# A nanobody against a cyclophilin-like domain: residue-by-residue notes

The target is the cyclophilin TM1367-like domain-containing protein from Spirochaeta thermophila. Its site poses a mixed chemical problem. Broad, greasy surface from W38, W67 and I82 lies beside charged side chains, E57, E87 and R89, and loops whose exposed backbone can hydrogen-bond. A binder has to cover the first without leaving the others unsatisfied.

The binder is a nanobody (VHH), a single antibody domain that makes contact mostly through three loops, CDR1 to CDR3. Both the structures and the binding outcomes below are computed, not measured. Residues are numbered sequentially along each chain as shown.

Target sequence: MKVRLVIDEEVFEAELFDTPLGRAIAALLPVEGRGAFWGSEIYFPIALRRSLERPQELVQPGDLAYWPGGPSFCIFWGPTPISGPGEIRPASEVEVFGRITSDLAGFDRVKRPVVRVERVE

Starting nanobody: QVQLQESGGGLVQSGGSLRLSCAASRNIFEFLAMGWYRQAPGNQRELVASIAKSGRTNYVDSVKGRFTISRDIAENTVYLQMNSLNPEDTAVYYCKGYWFDSGRIHSYWGKGTQVTVSS

Backbone model:
């Protein structure tokens, strides 16, 4: 499923995976929230409580992930404060449910972590 | 309020060892993660090692194999064992804790402890 992320004044294209978690996220769209930065991550609350089926401790640039600790919708484009060189390490295990497919350079211009996620018609 | 207090720094000869301690004012098992950072003069503060709530550890390449981060939950303390020290390890070392509350990740820096490695 193709989605659009509007973050501050920047627009990103992304795709949600066809997984149980990806479909659960898609069913909530559109979602909007004021998030926070944590290094090169933005996270905001999402009204979804699920166990992780495919937990992972590392993610890739552009990954969209679910963090059960919030619960949060997480957007990664670079290292977090606990990442070592060449890795992106979430605060704890997450499950990746999508990925940004457009250029990540726009994150350099994001100043406010205000996020809207919507389906692309 | 969260408070973190580092200790164990000092002057040591090249090749020597030091053990840094970071005592927390609350149960360290409540933190998402804790880390050791260092700052040499003229540089930015950089991660050295981290330990997650799960106990999983992570190290930057420059200290891997020489430094060990650990914790003692009963003592509410996180440690950094530093072996085979060299002058490039000279820095102020800071402990930092992260926790989640009210929708946000919060953090607290310790005051720092000086480590000086002489040749």
């Amino acid at each position: 499923m193709k989605v659009r992320l509007v973050i501050d004044e920047e627009v990103f294209e992304a795709e949600l995976f066809d997984t149980p978690l990806g479909r659960a996220i898609a069913a909530l769209l559109p979602v909007e929230g004021r998030g926070a930065f944590w290094g090169s991550e933005i996270y905001f609350p999402i009204a979804l409580r699920r166990s992780l089926e495919r937990p992972q401790e590392l993610v890739q640039p552009g990954d969209l992930a679910y963090w059960p600790g919030g619960p949060s919708f997480c957007i990664f484009w670079g290292p977090t404060p606990i990442s070592g060189p060449g890795e992106i390490r979430p605060a704890s295990e997450v499950e990746v449910f999508g990925r940004i497919t457009s250029d990540l350079a726009g994150f350099d211009r994001v100043k406010r972590p205000v996020v809207r996620v919507e389906r692309v018609e | 309020q969260v408070q973190l207090q580092e200790s164990g720094g000092g002057l040591v000869q090249s090749g020597g060892s030091l053990r840094l301690s970071c005592a927390a004012s609350r149960n360290i098992f409540e933190f998402l993660a804790m880390g050791w950072y260092r700052q040499a003069p003229g540089n930015q503060r950089e991660l050295v090692a981290s330990i997650a709530k799960s106990g999983r550890t992570n190290y930057v390449d420059s200290v891997k194999g020489r430094f060990t981060i650990s914790r003692d939950i009963a003592e509410n303390t996180v440690y950094l064992q530093m072996n085979s020290l060299n002058p490039e390890d000279t820095a102020v070392y800071y402990c930092k804790g992260y926790w989640f509350d009210s929708g946000r990740i919060h953090s607290y820096w310790g005051k720092g402890t000086q480590v000086t490695v002489s040749s």

In the starting model, CDR3 supplies Y98, on the target's W38, P81 and I82; F100, on W67 and G70; and I105, on W38 and Y43. In CDR2, R56 forms a salt bridge with the target's E57 and N58 hydrogen-bonds to E87. CDR1 adds L32 against W67 and A33 against I82. This design is the first running best.

## 1. Y98L + F100Y

Under Y98L + F100Y, predicted affinity for the target goes down, and the running best stays. Both replacements are in CDR3. L98 still touches the target's W38 and I82 but trades P81 for A91, while Y100 keeps W67 and G70. The modelled pose shifts, and binder residues Y37, L47 and N58 lose contacts with P81, I82 and E87. Losing the aromatic ring at 98 may contribute, though the pair doesn't separate the two effects.

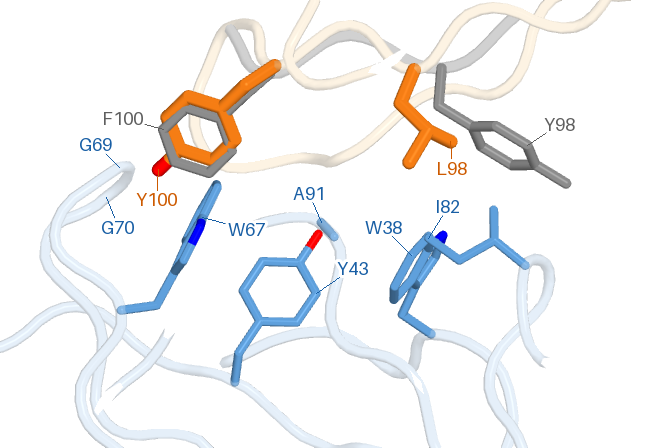
Y98L and F100Y with target residues W38, Y43, W67, G69, G70, I82 and A91; old side chains are gray, new ones orange and the target's residues blue. These views use one predicted model apiece and draw its polar contacts as dashes; the text counts only contacts that most of the models share.

## 2. L32P + Y98H

L32P + Y98H vs. the running best: much weaker, by prediction, so the design is not carried forward. L32 in CDR1 had rested on the target's W67, and Y98 in CDR3 on W38, P81 and I82. The mutant yields no pose reliable enough to read contacts from, so the size of the drop can't be traced to either residue. Proline's rigidity and histidine's greater polarity are both plausible contributors.

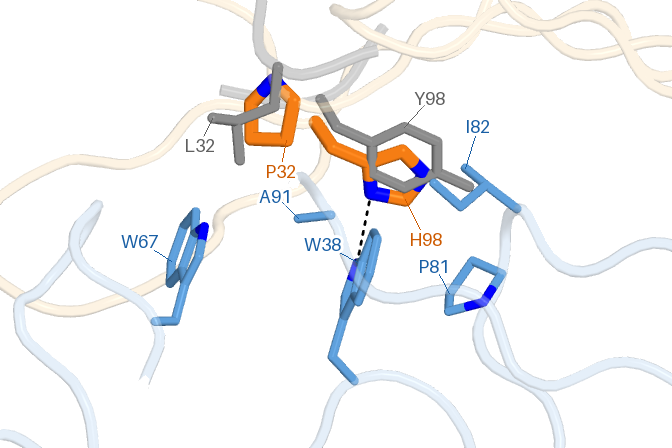
Y98H and L32P with target residues W38, W67, P81, I82 and A91.

## 3. N58Y + R104E

Assessed N58Y + R104E; the binder is predicted to underperform the running best, which stays. In CDR2, N58 had hydrogen-bonded to the target's E87 and lain against R89; Y58 sits on G84 instead. In CDR3, E104 still touches A36 but gives up R104's hydrogen bond to the backbone of G35. V60 also loses P85. The likely cost is the lost polar contacts, shared between two positions.

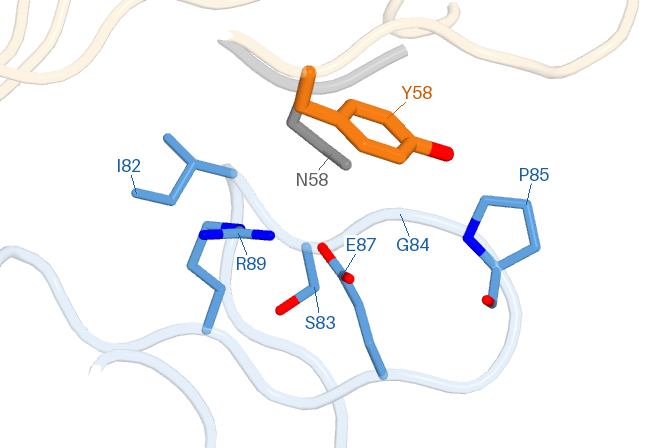
N58Y with target residues I82, S83, G84, P85, E87 and R89.

## 4. S50Y + Y98M

Once S50Y + Y98M is introduced, the predicted interaction between this binder and the target weakens sharply, and the running best is unchanged. Y50, in CDR2, keeps I82 and adds packing and a hydrogen bond to the target's R89. M98, in CDR3, keeps W38 and I82 but loses P81. Elsewhere N58 loses R89, V60 loses P85 and R104 loses the backbone of G35. Tyrosine is much bulkier than serine, so crowding may offset its new contacts.

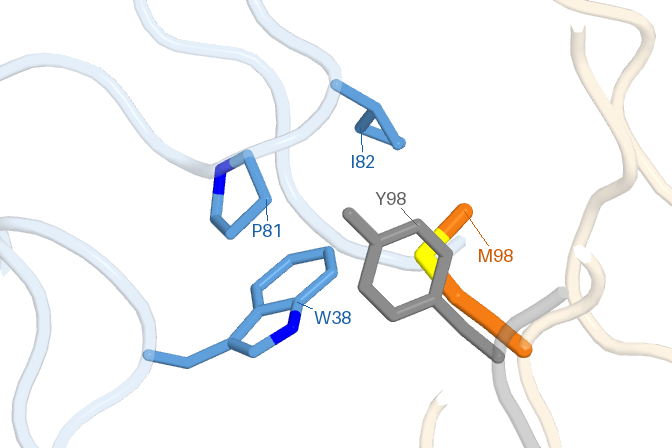
Y98M with target residues W38, P81 and I82.

## 5. A52R + R104L

Computed binding for A52R + R104L is far stronger than for the running best, and this mutant replaces it. A52, in CDR2, had no steady contact with the target. R52 hydrogen-bonds to the backbone of E57 and P90 and packs on E57, A91 and S92, although it lies close to the like-charged R89. In CDR3, L104 only grazes A36 and Y43, giving up the old hydrogen bond to G35. L32 also gains A91. Arginine's length and several hydrogen-bonding groups plausibly suit this loop, but the gain belongs to the pair.

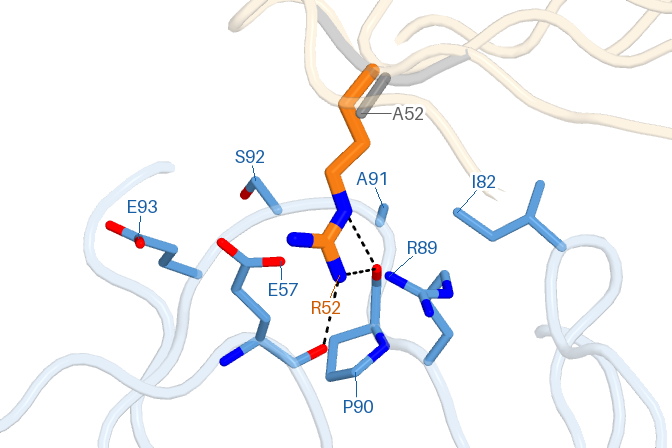
A52R with target residues E57, I82, R89, P90, A91, S92 and E93.

## 6. Y98E + F100Y + G103E

For Y98E + F100Y + G103E the modelled binding call is much weaker relative to the running best, which stays. All three positions are in CDR3. E98 hydrogen-bonds to the target's W38 but loses P81 and I82; Y100 holds W67 and G70; E103 finds P45. R52 loses its hydrogen bonds to the backbone of E57 and P90. A charged group at 98 is probably a poor match for this greasy patch, though three changes are mixed here.

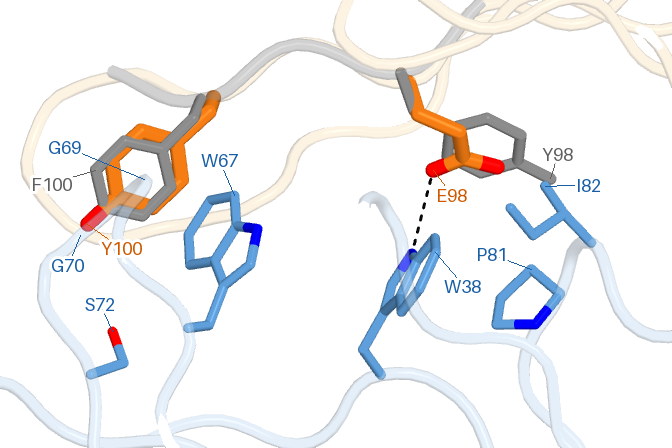
F100Y and Y98E with target residues W38, W67, G69, G70, S72, P81 and I82.

## 7. R52V + L104Y

Under R52V + L104Y, predicted affinity goes down, and the running best stays. Y104, in CDR3, gains a hydrogen bond to the backbone of the target's R34 and packs on A36, Y43 and P45. Meanwhile V52, in CDR2, keeps only slight contact with I82 and A91. Valine is short and can't hydrogen-bond through its side chain, so the new tyrosine contacts probably don't repay what R52 had provided.

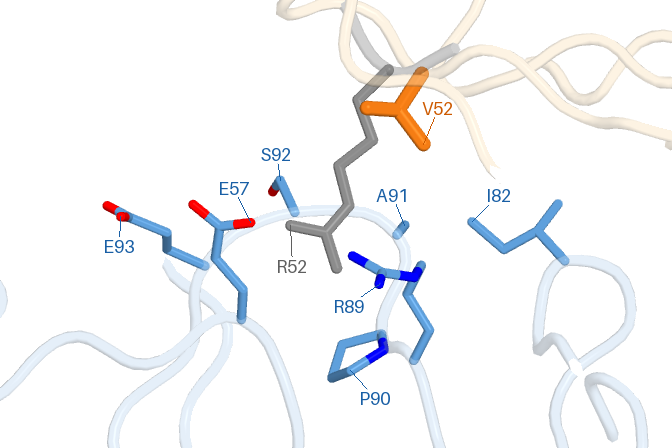
R52V with target residues E57, I82, R89, P90, A91, S92 and E93.

## 8. G103L + I105L

G103L + I105L vs. the running best: much weaker in the prediction, and not kept. The contacts hardly change. L103 grazes the target's Y43 as G103 did, and L105 keeps W38, Y43 and the backbone hydrogen bond to Y43. The contacts therefore don't explain the loss. Glycine's unusual flexibility may matter at 103, but nothing here shows it directly.

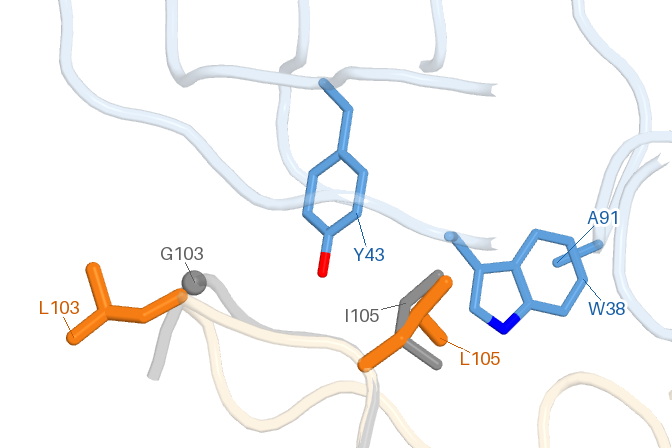
I105L and G103L with target residues W38, Y43 and A91.

## 9. S50V + R56H

Assessed S50V + R56H; the binder is predicted to perform about like the running best, which is retained. Both replacements are in CDR2. V50 still packs on the target's I82, and H56 exchanges the salt bridge with E57 for a hydrogen bond. L32 loses A91, and R52 loses its hydrogen bond to the backbone of E57. The salt bridge from 56 may not be essential, provided a polar link to E57 survives.

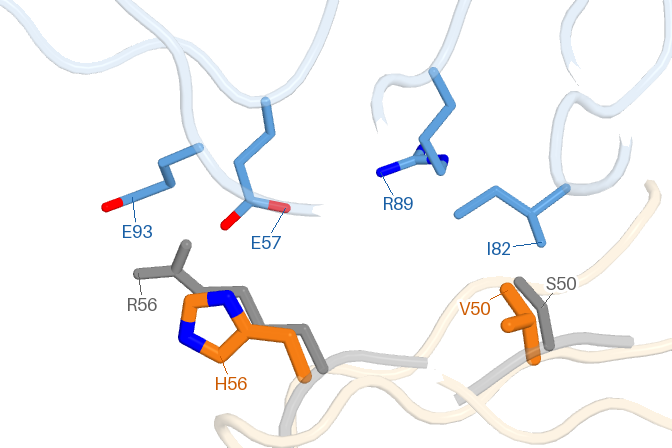
R56H and S50V with target residues E57, I82, R89 and E93.

## 10. L32V + R52T

Once L32V + R52T is introduced, the predicted interaction weakens greatly, and the running best stays. V32, in CDR1, keeps both of leucine's partners on the target, W67 and A91. T52, in CDR2, only brushes A91, losing the packing on E57 and S92 and the hydrogen bonds to the backbone of E57 and P90. Threonine is probably too short to replace arginine here, although L32V may add to the cost.

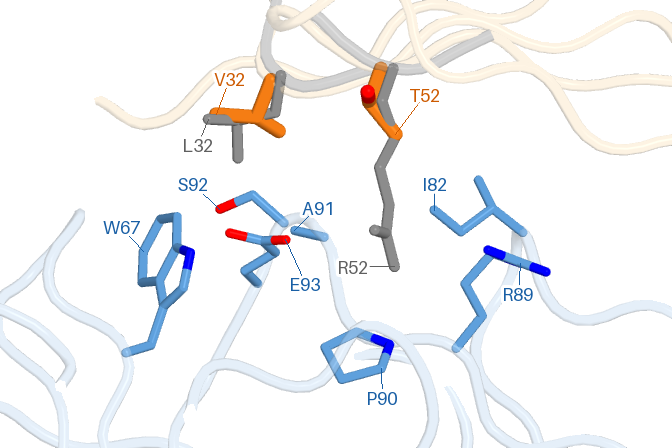
R52T and L32V with target residues W67, I82, R89, P90, A91, S92 and E93.

## 11. R56S + Y98F + S107G

The computed binding call for R56S + Y98F + S107G is improved relative to the running best, and the mutant becomes the new one. In CDR2, S56 keeps a hydrogen bond to the target's E57 without the salt bridge. In CDR3, F98 holds the same W38, P81 and I82, while 107 touches nothing steadily before or after. Phenylalanine keeps the ring and drops a polar hydroxyl, which plausibly suits the greasy patch. The three effects remain unseparated.

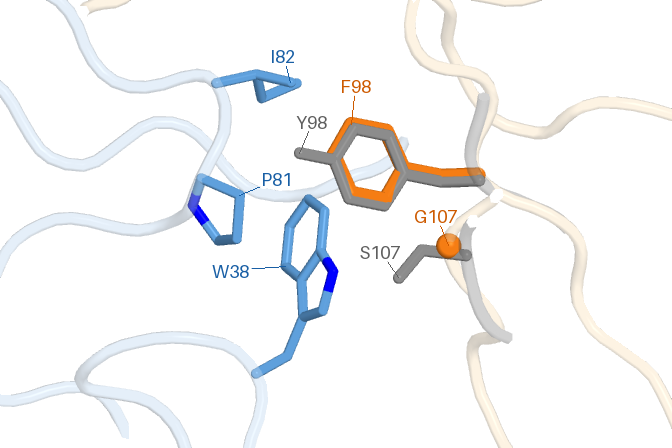
Y98F and S107G with target residues W38, P81 and I82.

## 12. S50I + F98L

Under S50I + F98L, predicted affinity falls steeply, and the running best stays. I50, in CDR2, still packs on the target's I82. L98, in CDR3, keeps W38 and I82 but loses P81. Around them L32 loses A91, A33 loses I82 and R52 loses a hydrogen bond to the backbone of E57. A flat aromatic ring may cover this patch better than leucine, with bulk at 50 a possible second cost.

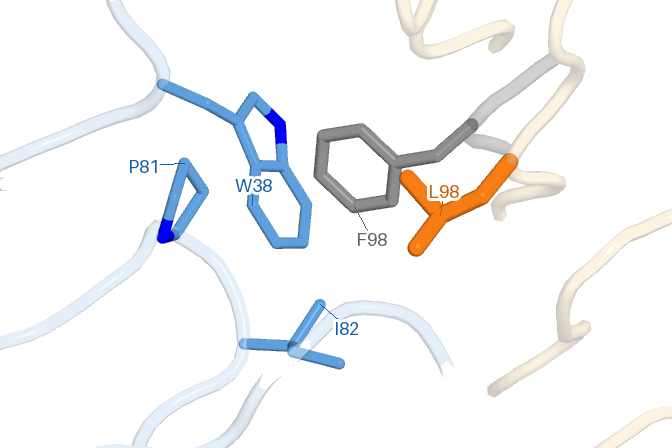
F98L with target residues W38, P81 and I82.

## 13. A33G + F100H + G103W

A33G + F100H + G103W vs. the running best: much weaker, as modelled, so the design is dropped. W103, in CDR3, gains wide contact with the target's G35, A36, Y43, P45 and G70, and I105 adds W67. Against that, G33 in CDR1 loses I82, H100 trades G70 for G69, and L32 and R52 both lose A91. More contact doesn't bring a better prediction here; the contacts alone don't say which replacement costs most.

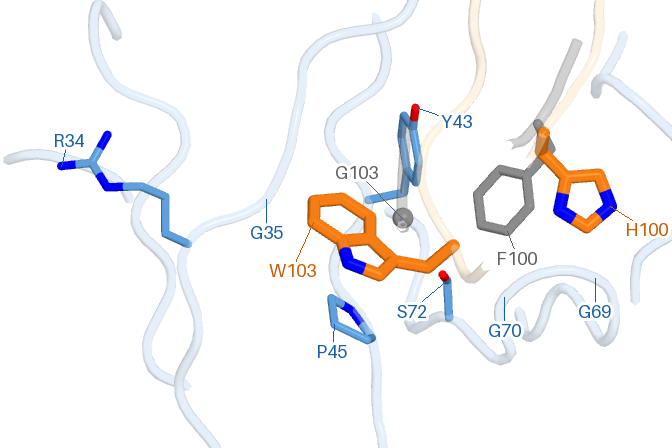
G103W and F100H with target residues R34, G35, Y43, P45, G69, G70 and S72.

## 14. F98L + F100Y

Assessed F98L + F100Y; the binder is predicted to fall far below the running best, which stays. In CDR3, L98 swaps the target's P81 for A91, and Y100 keeps W67 and G70 while adding G69. Three residues behind them, A33, L47 and S50, all lose I82. The missing ring at 98 is again a plausible cause, with Y100's added polarity not excluded.

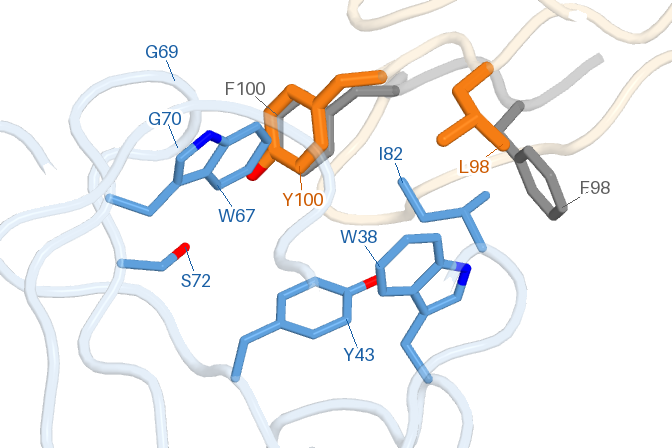
F100Y and F98L with target residues W38, Y43, W67, G69, G70, S72 and I82.

## 15. F29L + W99L

Once F29L + W99L is introduced, the predicted interaction between this binder and the target strengthens, and the mutant becomes the running best. Neither position, 29 in CDR1 or 99 in CDR3, touches the target steadily before or after, and R52 even loses its packing on A91. The contacts don't explain the gain. An effect within the nanobody itself is possible but not shown.

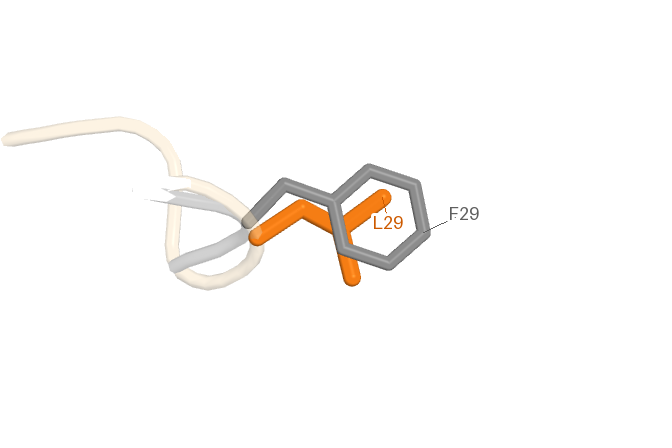
F29L, with no target residue close enough to be drawn.

## 16. R52I + L104R

For R52I + L104R the predicted binding call is weakened relative to the running best, which stays. R52 now hydrogen-bonds to the backbone of the target's E57, P90 and A91, forms a salt bridge with E57 and packs on R89 and S92. I52 leaves only light touches. R104, in CDR3, regains A36 and the hydrogen bond to G35's backbone, and N58 loses one to I82's backbone. An uncharged, greasy side chain at 52 probably can't meet the loop's polar demands.

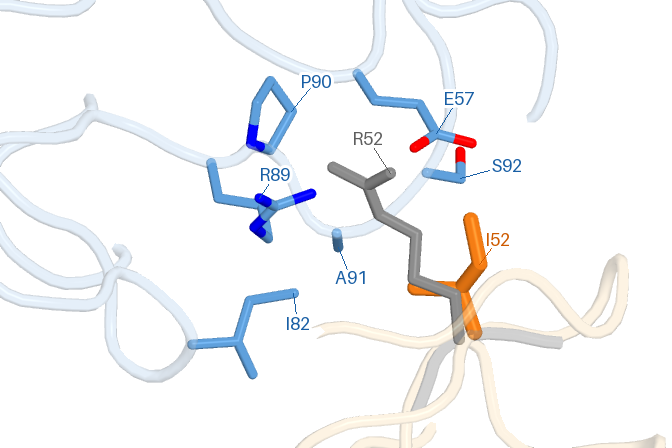
R52I with target residues E57, I82, R89, P90, A91 and S92.

## 17. N58L + I105L

Under N58L + I105L, predicted affinity goes down, and the running best stays. N58, in CDR2, had hydrogen-bonded to the target's E87 and R89 and to the backbone of I82; L58 merely packs on G84 and R89. L105, in CDR3, keeps W38 and its backbone hydrogen bond but loses packing on Y43. Leucine's lack of polar groups likely hurts at 58, beside a smaller loss at 105.

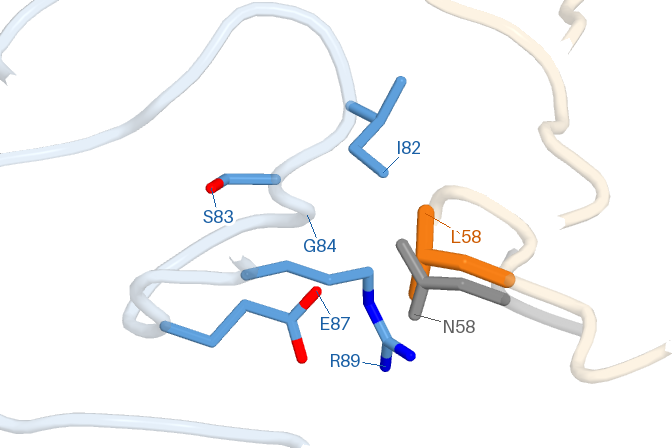
N58L with target residues I82, S83, G84, E87 and R89.

## 18. S56W + I105L

S56W + I105L vs. the running best: weaker in the prediction, and not kept. W56, in CDR2, retains the hydrogen bond to the target's E57 and adds packing on it. L105, in CDR3, again loses Y43's side of the contact while holding W38 and the backbone hydrogen bond. The gain at 56 evidently doesn't compensate in the model; tryptophan's bulk may itself be a burden.

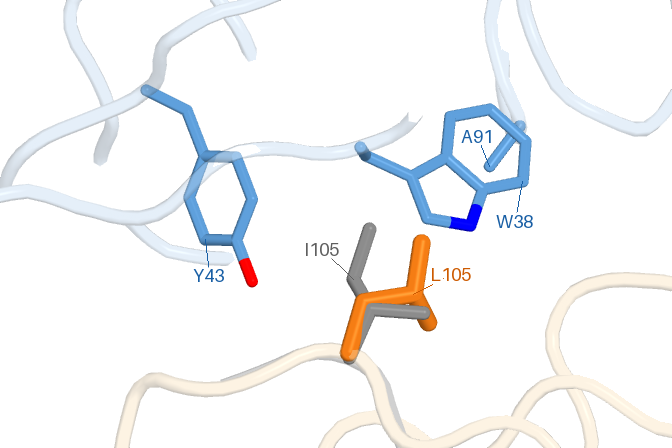
I105L with target residues W38, Y43 and A91.

## 19. S50L + R52K + G103Y

Assessed S50L + R52K + G103Y; the binder is predicted to underperform the running best by a wide margin, so that design stands. K52, in CDR2, keeps the salt bridge with the target's E57 and packs on R89, but loses every hydrogen bond to the loop backbone. L50 stays on I82, and Y103 in CDR3 moves onto P45. L32, A33 and S56 lose A91, I82 and E57 respectively. Positive charge alone seems insufficient at 52, though three replacements share the loss.

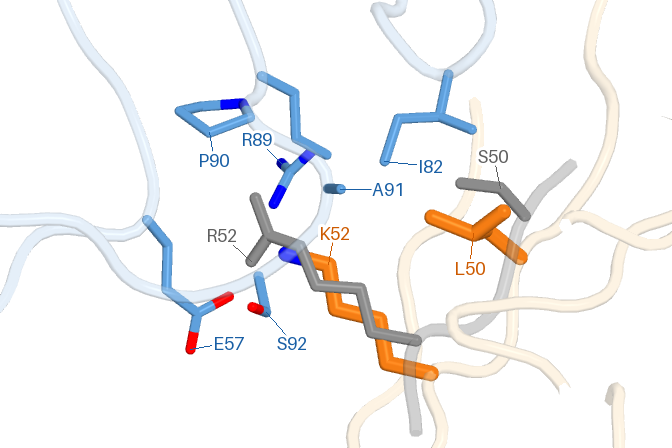
R52K and S50L with target residues E57, I82, R89, P90, A91 and S92.

## The design that stands

The overall best is the mutant that took the lead with F29L + W99L. It carries F29L, A52R, R56S, Y98F, W99L, R104L and S107G, and its predicted binding is far stronger than the start's.

Final nanobody: QVQLQESGGGLVQSGGSLRLSCAASRNILEFLAMGWYRQAPGNQRELVASIRKSGSTNYVDSVKGRFTISRDIAENTVYLQMNSLNPEDTAVYYCKGFLFDSGLIHGYWGKGTQVTVSS

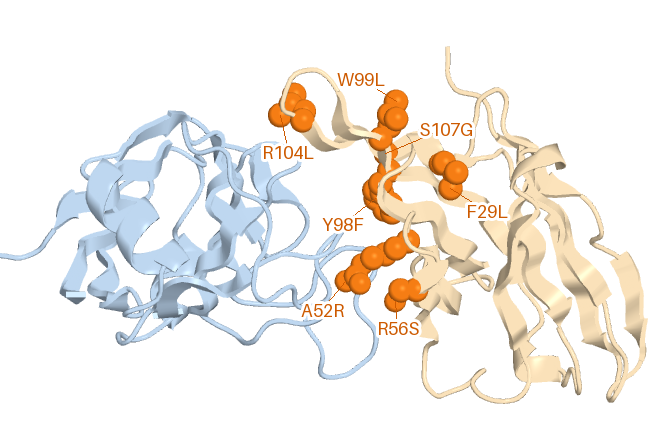
The whole final complex, target pale blue and binder pale orange, with side chains that differ from the start as orange spheres.

## What this target wants from a binder

The predictions favor an aromatic side chain at 98, over the target's W38, P81 and I82. Tyrosine serves and phenylalanine appears in a better design, while every mutant with leucine, methionine, histidine or glutamate there falls. At 100, phenylalanine on W67 and G70 is the safe choice; tyrosine and histidine appear only in weaker mutants, always with other changes.

Position 52 favors arginine, which reaches E57 and the backbone of the 90s loop. Valine, threonine, isoleucine and even lysine all accompany losses. Nearby, 58 favors asparagine's polar contacts with E87 and R89 over tyrosine or leucine, and 56 favors a modest polar group facing E57, not tryptophan.

Small residues look best at 50 and 103. Valine at 50 is tolerated, but larger side chains there, and everything tried in place of G103, come with large predicted losses. I105 is better left alone, since leucine never appears in an improved mutant. L32 and A33 also look worth keeping, on thinner evidence.

Most of these lessons come from combined replacements, so they are leanings rather than isolated effects. The broader one is to match the greasy patch with aromatic rings and the charged loops with hydrogen bonds, and not to count added contact as added affinity.